Designing an antibody Fv against a DUF2642 protein from Runella

A methionine at the start of a strand, just past a short loop, is the most distinctive residue of this site on the DUF2642 domain-containing protein from Runella. Around it lie charged and hydrophobic side chains.

Target sequence: MGKRLIRVFQAQLSARTSELLNREINVVLKSDQTFFGRCLKIENQLLFLEDQRMHLHTLAFTQIDTVVYDQSATF

Starting Fv: VH: QVQLQQSGPRLVRPSQTLSLTCAISGDSVSNTERAWNWIRQSPSRGLEWLGYTLYRSKWYNDYAVSVKSRITVNPDTSRNQFTLQLNSVTPEDTALYYCARKSYGSDDEYWGQGTLVTVSS VL: QSALTQPASVSGSPGQSITISCTGTSSDIGRYNAVSWYQQHPDKAPKVLLYYIDLRASGVSSRFSGSKSGNTASLTISGLQAEDQADYHCSSRSDDDFKVFGGGTKLTVL

The predicted pose of the binder on its target:
Amino acid sequence: MGKRLIRVFQAQLSARTSELLNREINVVLKSDQTFFGRCLKIENQLLFLEDQRMHLHTLAFTQIDTVVYDQSATF
Amino acid sequence: QVQLQQSGPRLVRPSQTLSLTCAISGDSVSNTERAWNWIRQSPSRGLEWLGYTLYRSKWYNDYAVSVKSRITVNPDTSRNQFTLQLNSVTPEDTALYYCARKSYGSDDEYWGQGTLVTVSS
Amino acid sequence: QSALTQPASVSGSPGQSITISCTGTSSDIGRYNAVSWYQQHPDKAPKVLLYYIDLRASGVSSRFSGSKSGNTASLTISGLQAEDQADYHCSSRSDDDFKVFGGGTKLTVL
Repeated sequence: MGKRLIRVFQAQLSARTSELLNREINVVLKSDQTFFGRCLKIENQLLFLEDQRMHLHTLAFTQIDTVVYDQSATF
Repeated sequence: QVQLQQSGPRLVRPSQTLSLTCAISGDSVSNTERAWNWIRQSPSRGLEWLGYTLYRSKWYNDYAVSVKSRITVNPDTSRNQFTLQLNSVTPEDTALYYCARKSYGSDDEYWGQGTLVTVSS
Repeated sequence: QSALTQPASVSGSPGQSITISCTGTSSDIGRYNAVSWYQQHPDKAPKVLLYYIDLRASGVSSRFSGSKSGNTASLTISGLQAEDQADYHCSSRSDDDFKVFGGGTKLTVL
């Protein structure tokens, strides 16, 4: 099974918001803490992530090191 | 298309246990993208979220502080339903009870038809 | 008493705009960006209008908008129509509970 991991680094977040919206993503913070969920909103340099237990995480761009998501391979 | 069908008694005596069932069609109670909720509504307190059950590698529950000592929400995978059990009821538990599906990461909420439960002697 | 405070009633005329407030504390609305708004017609279950403060649910008119300042969230309905006459409920996450609701607001369209 092949994975196509896409990485969006902190400096790229403002320019690449449209590809993150409504997508399941991994957010890695500069503190090494990691969050997984669906990105429902990006506003005022905050990323709104709902995890699978339906807890909302509001993550500042300044706290984020990298966002990672899996873009499935196509045929 | 999902459908939630509620059933259960309309009259319960004080100190007894209120039990309600929400049968699911068009989805699975163990669907990892869902949470299965109970909410009630009364004239005096309005809408109150009571609790949920959800499956993420294992079953999780969460309950409102006001009822936490008396409530259980149980999934039943074999019958594809979930139940509310509220122990030691009083007349203050008289309400219209709803079950609802909330979907992870979306605006998707589906509500059952509601069951009016009266607690009185 | 409900955890969030809403006015008991609000009224407006067709075509006007109205705003319904939802006031909580620093332990709910003030801490979490998880405000939802529900519309409920008589004898019907609530239907979600807005979630995460200002995101509209699928199929909801752009006449419905939301905002938050401090501990207060607001629902604004522009261009009032007769079918907007309903009860409106706000909800938020809190420190104690996954979801707490306001007491509800009855909107009358005159």

Numbering runs sequentially along each chain, without an antibody numbering scheme. All structures and effects on binding are a prediction model's estimates, not measurements.

At the start, target M54 lies against heavy-chain A35 and K102 and light-chain F98. Below, binder residues carry a chain label, and unlabelled residues belong to the target. Each variant is made from the running best, initially the starting Fv.

1. Light-chain A34→M is likely a setback. The alanine, in CDR-L1, only grazes target L56, and with methionine the complex cannot be modelled reliably. There may be too little room for a long side chain.

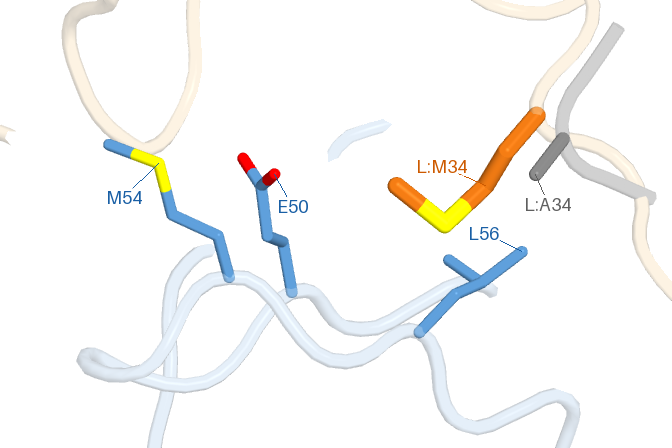
Light-chain A34→M near E50, M54 and L56, with the old side chain gray, the new one orange and target residues blue. Only one of the repeated predictions is pictured each time, with dashes for its possible hydrogen bonds; the description keeps to bonds found in a majority of the models.

2. According to the prediction, the light-chain I53→A variant binds worse than the running best. This CDR-L2 isoleucine just brushes K41, and the variant's placement is uncertain. So slight a contact hardly explains the loss; perhaps isoleucine supports the loop.

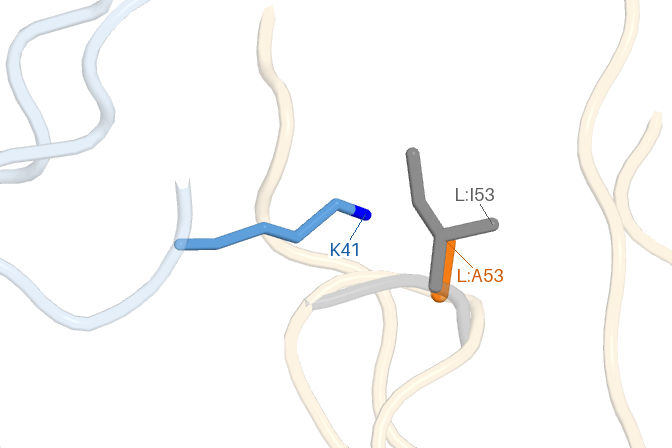
Light-chain I53→A beside K41, laid onto the earlier pose.

3. Heavy-chain Y104→N lowers predicted affinity. The CDR-H3 tyrosine hydrogen-bonds to E24 and the R38 backbone while resting against G37, E50, D51 and Q52. No dependable binding geometry emerges with asparagine, which is probably too short to span this patch.

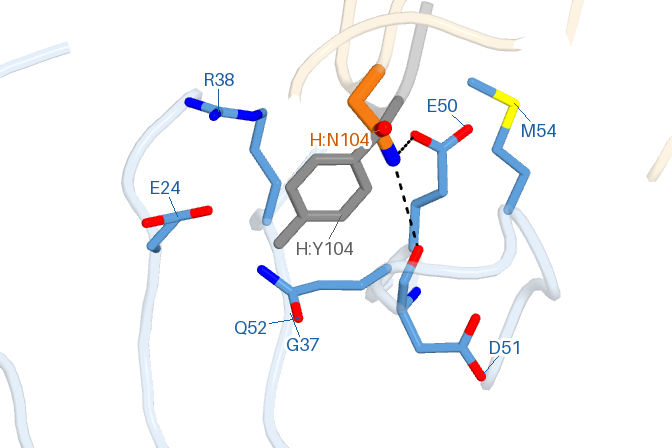
Heavy-chain Y104→N among E24, G37, R38, E50, D51 and Q52.

4. The Fv carrying heavy-chain G105→Q is expected to underperform the running best. The backbone of this CDR-H3 glycine hydrogen-bonds to E50. The variant cannot be placed with confidence, but a side chain could crowd that approach or alter the loop's turn.

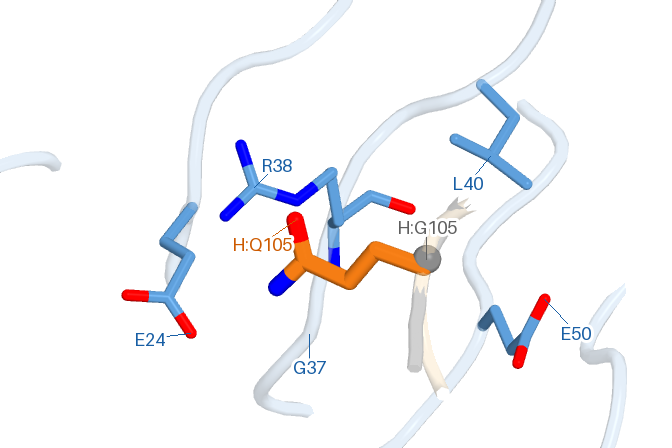
Heavy-chain G105→Q near R38, L40 and E50, laid onto the earlier pose.

5. With heavy-chain K102→I + S103→F + G105→Y, modelled engagement of the target wanes. In CDR-H3, the lysine lies against M54, the serine skims it and the glycine bonds to E50. The bulky replacements leave the complex uncertain, and none can be blamed alone.

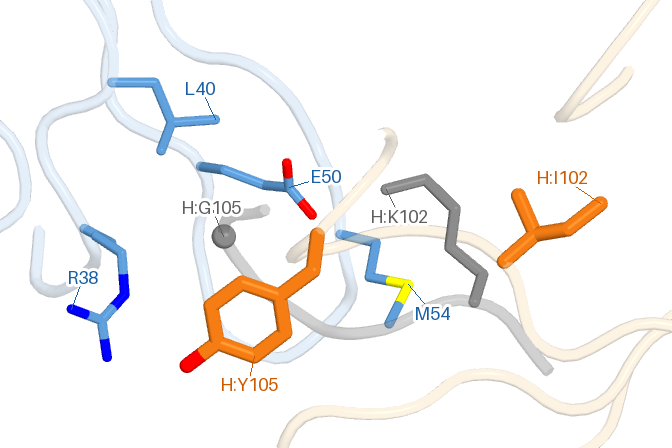
Heavy-chain K102→I + G105→Y near R38, L40, E50 and M54, laid onto the earlier pose.

6. For light-chain Y52→D, the computed call is weaker binding. The CDR-L2 tyrosine covers L40, E50 and L56, hydrogen-bonding to E50 and, through its backbone, to K41. The variant's geometry is unresolved, but aspartate presumably sacrifices the ring's packing and brings negative charge toward E50.

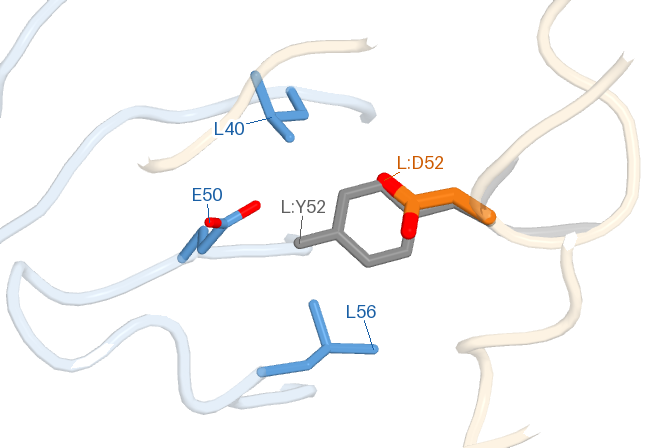
Light-chain Y52→D with L40, E50 and L56, laid onto the earlier pose.

7. Light-chain R93→Q is likely a large improvement. The CDR-L3 arginine leans on H55, whereas glutamine hydrogen-bonds to the L56 backbone, plausibly because an amide suits a strand's exposed peptide groups. Elsewhere, heavy-chain K102 gains a salt bridge with E50, light-chain N33 bonds to T58, and light-chain A34 settles against L56. This variant becomes the running best.

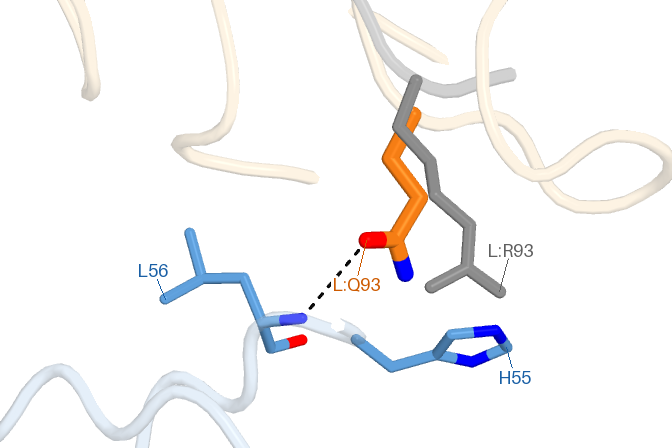
Light-chain R93→Q beside H55 and L56.

8. The prediction has heavy-chain E33→R + L54→I + Y104→F binding far worse than the running best. Beforehand, the CDR-H1 glutamate grazes M54, the CDR-H2 leucine meets R53, and the tyrosine bonds to E24 and the R38 backbone. Losing the hydroxyl may contribute, but the mutations are not separated and the new arrangement is unreliable.

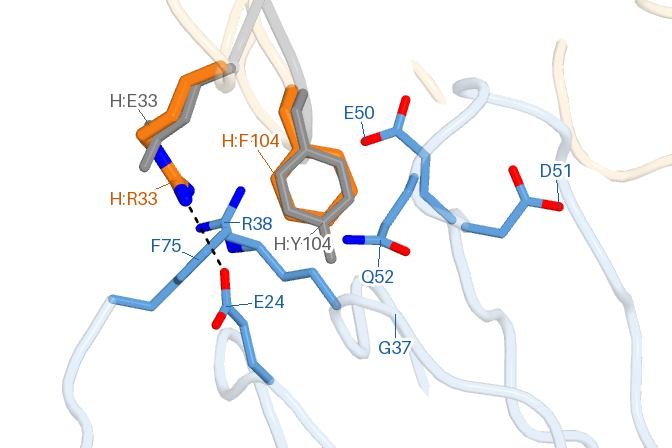
Heavy-chain E33→R + Y104→F with E24, G37, R38, E50 and Q52.

9. Light-chain K99→Y reduces computed affinity. Neither residue at this CDR-L3 position touches the target consistently, yet the salt bridge from heavy-chain K102 to E50 disappears. The effect is presumably indirect, passing through neighbouring loops.

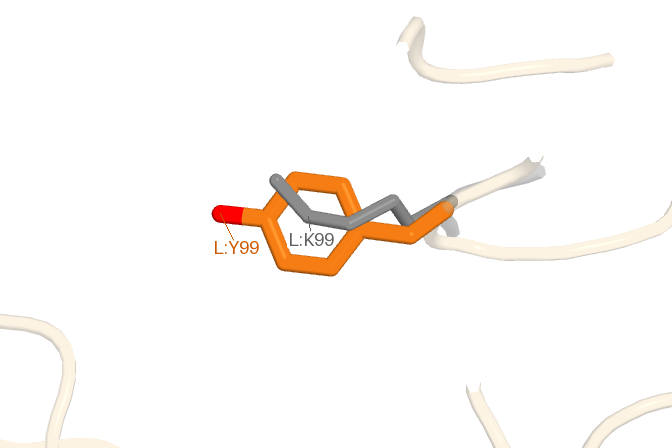
Light-chain K99→Y, with no target residue close enough to draw.

10. Carrying heavy-chain G105→E, the Fv is predicted to fall short of the running best. Glutamate trades the backbone bond to E50 for packing and a salt bridge with R38, while heavy-chain Y104 loses its hold on E24 and D51. The new charge pair apparently does not repay that disturbance.

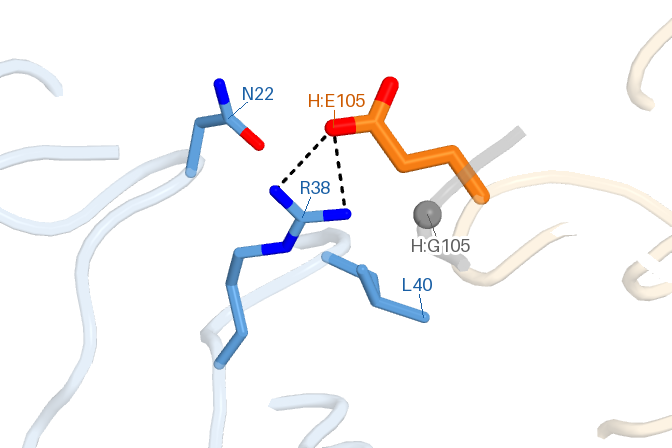
Heavy-chain G105→E near N22, R38 and L40, with the old binder laid onto the new pose.

11. With heavy-chain Y104→F alone, predicted engagement weakens. Without its hydroxyl, the ring loses the hydrogen bonds to E24 and the R38 backbone and lies against R38, L40, E50 and M54. Heavy-chain R56 also loses its bond to the Q52 backbone. Aromatic packing seems a poor substitute for polar anchoring here.

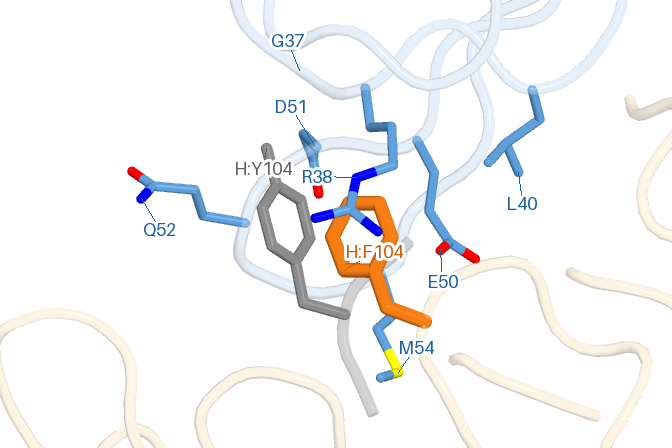
Heavy-chain Y104→F among R38, L40, E50, Q52 and M54.

12. For heavy-chain Y60→P + Y104→R + light-chain Y32→K, the computed call is improved binding. The arginine forms a salt bridge with E24, meets M54 and makes a backbone hydrogen bond to R38, despite their like charges. The CDR-H2 proline only brushes R53, where tyrosine rested, and light-chain position 32 makes no lasting contact either way. Light-chain Q93 gains a bond to the M54 backbone, while heavy-chain R56 releases Q52 and heavy-chain K102 loses its salt bridge. The E24 pairing is a plausible but unisolated cause, and all three mutations carry forward.

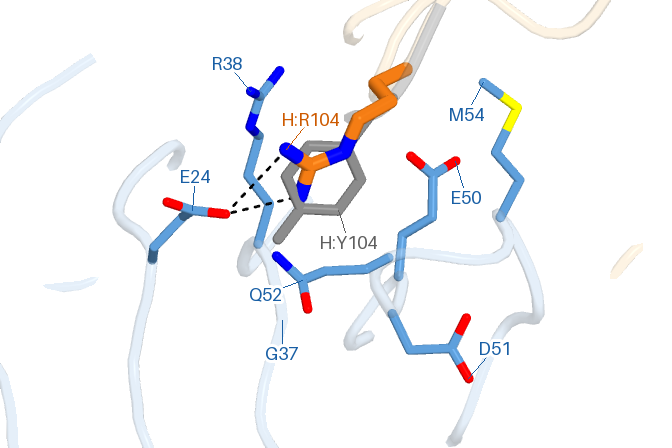
Heavy-chain Y104→R among E24, R38, E50 and M54.

13. Heavy-chain A35→R + Y52→E + R104→Q is likely a major setback. It replaces the small CDR-H1 residue against M54, a CDR-H2 tyrosine bonded to the R53 backbone, and the partner of E24. No trustworthy complex results, so crowding and lost charge pairing remain possibilities only.

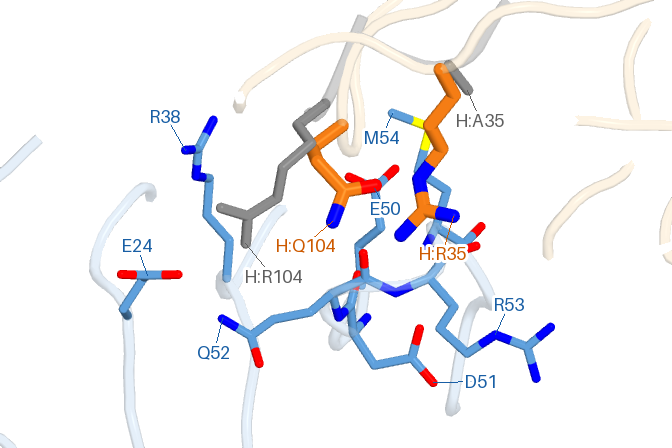
Heavy-chain A35→R + R104→Q near E24, R38, R53 and M54, laid onto the earlier pose.

14. According to the prediction, heavy-chain E33→R + R56→Q + light-chain F98→S binds far worse. In the running best, heavy-chain E33 forms a salt bridge with R38; arginine puts a like charge there instead. Serine gives up the CDR-L3 ring's contact with M54 and H55, while heavy-chain position 56 stays disengaged. Heavy-chain K102 and light-chain Q93 also let go of M54, although light-chain D97 reaches H55. Both repulsion and lost packing may contribute.

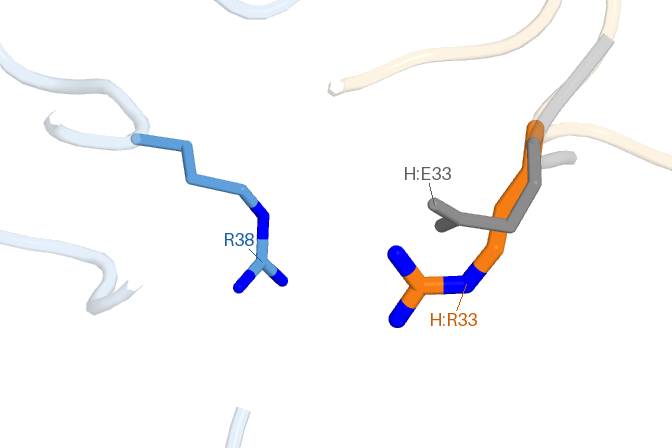
Heavy-chain E33→R beside R38.

15. Heavy-chain R104→F + S106→T + light-chain Q93→E lowers expected affinity. Phenylalanine rests on Q52, R53 and M54 but cannot pair with E24, and heavy-chain position 106 remains without a stable contact. The glutamate keeps the L56 backbone bond and exchanges the M54 backbone bond for one to H55, which light-chain F98 leaves. The lost E24 pairing is a reasonable suspect, though not the only one.

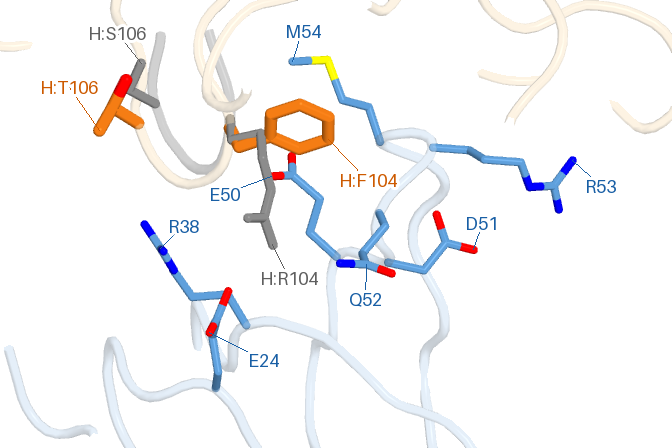
Heavy-chain R104→F + S106→T with E24, R38, Q52, R53 and M54.

16. The Fv carrying heavy-chain E109→A is predicted to outperform the running best. Neither residue at this CDR-H3 position holds the target. However, heavy-chain K102 regains its E50 salt bridge, heavy-chain R56 returns to Q52, and heavy-chain R104 settles against R38. Removing a nearby acid may free the loop's basic residues to face the target. The mutation is kept.

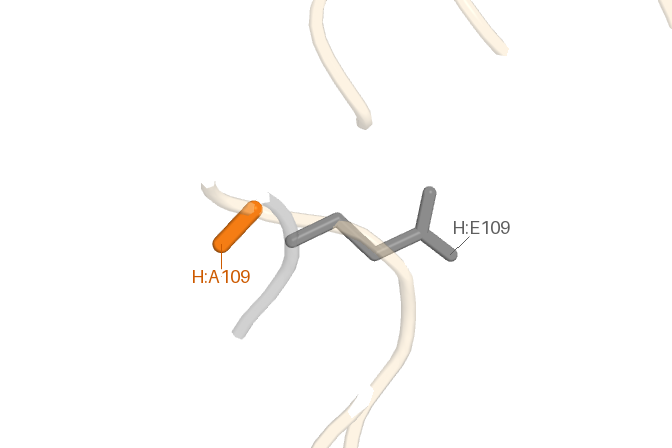
Heavy-chain E109→A, with no target residue near enough to show.

17. With light-chain D28→N + Q93→Y + D95→T, modelled engagement falls sharply. Light-chain positions 28 and 95 make no persistent contact before or after. Tyrosine retains the bonds to the M54 and L56 backbones and lies against H55 and L56, while light-chain A34 loses L56. These modest shifts do not explain so large a drop.

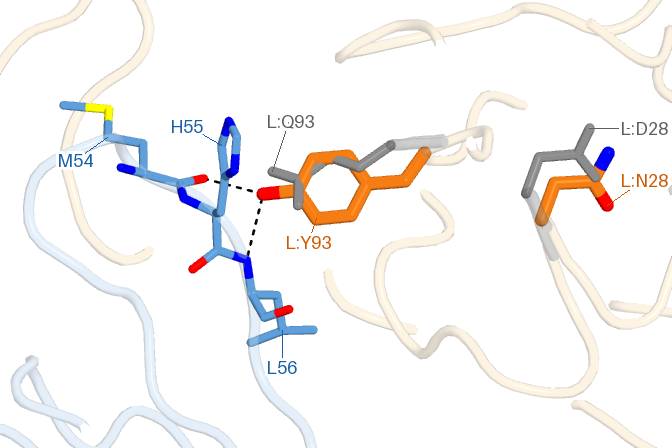
Light-chain D28→N + Q93→Y with M54, H55 and L56.

18. For light-chain N33→Q, the predicted call is weaker binding. Both amides rest against F48 from CDR-L1, but only asparagine hydrogen-bonds to T58. The extra methylene probably carries the amide out of position.

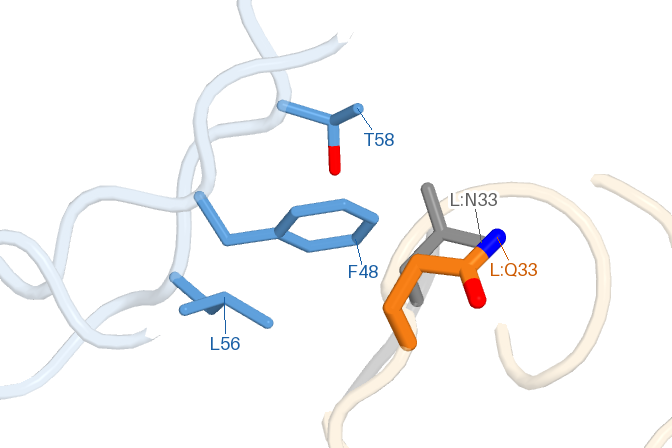
Light-chain N33→Q beside F48, L56 and T58.

The overall best is variant 16, which combines heavy-chain Y60→P + Y104→R + E109→A with light-chain Y32→K + R93→Q. It is predicted to bind far better than the starting Fv, and its interface is modelled with confidence.

Final Fv: VH: QVQLQQSGPRLVRPSQTLSLTCAISGDSVSNTERAWNWIRQSPSRGLEWLGYTLYRSKWPNDYAVSVKSRITVNPDTSRNQFTLQLNSVTPEDTALYYCARKSRGSDDAYWGQGTLVTVSS VL: QSALTQPASVSGSPGQSITISCTGTSSDIGRKNAVSWYQQHPDKAPKVLLYYIDLRASGVSSRFSGSKSGNTASLTISGLQAEDQADYHCSSQSDDDFKVFGGGTKLTVL

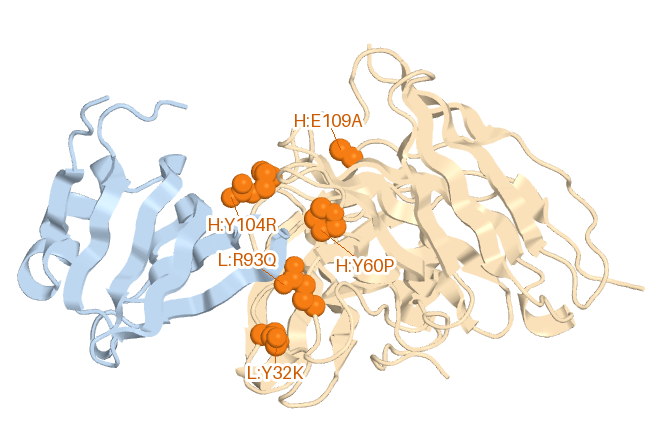
The final complex, with the target pale blue, the binder pale orange and side chains that differ from the start as orange spheres.

What does this target want? Along M54 to T58, the predictions favor amides of suitable length: light-chain Q93 for the M54 and L56 backbones, and light-chain N33 for T58. They also favor keeping aromatic rings at light-chain Y52, over L40, E50 and L56, and probably at light-chain F98, against M54 and H55. Small residues suit light-chain position 34 and, less certainly, heavy-chain position 35, while glycine is preferred at heavy-chain position 105.

On the charged patch, the predictions favor a long hydrogen-bond donor at heavy-chain position 104. In the final model, arginine there pairs with both E24 and E50, while heavy-chain K102 pairs with E50 and heavy-chain E33 with R38. Alanine is favored over glutamate at heavy-chain position 109, away from the contact surface.

The predictions argue against short or purely hydrophobic residues at heavy-chain position 104, added bulk at the small positions, and new salt bridges bought at the cost of existing hydrogen bonds. They also favor retaining light-chain I53 and K99, even though these make little or no contact with the target.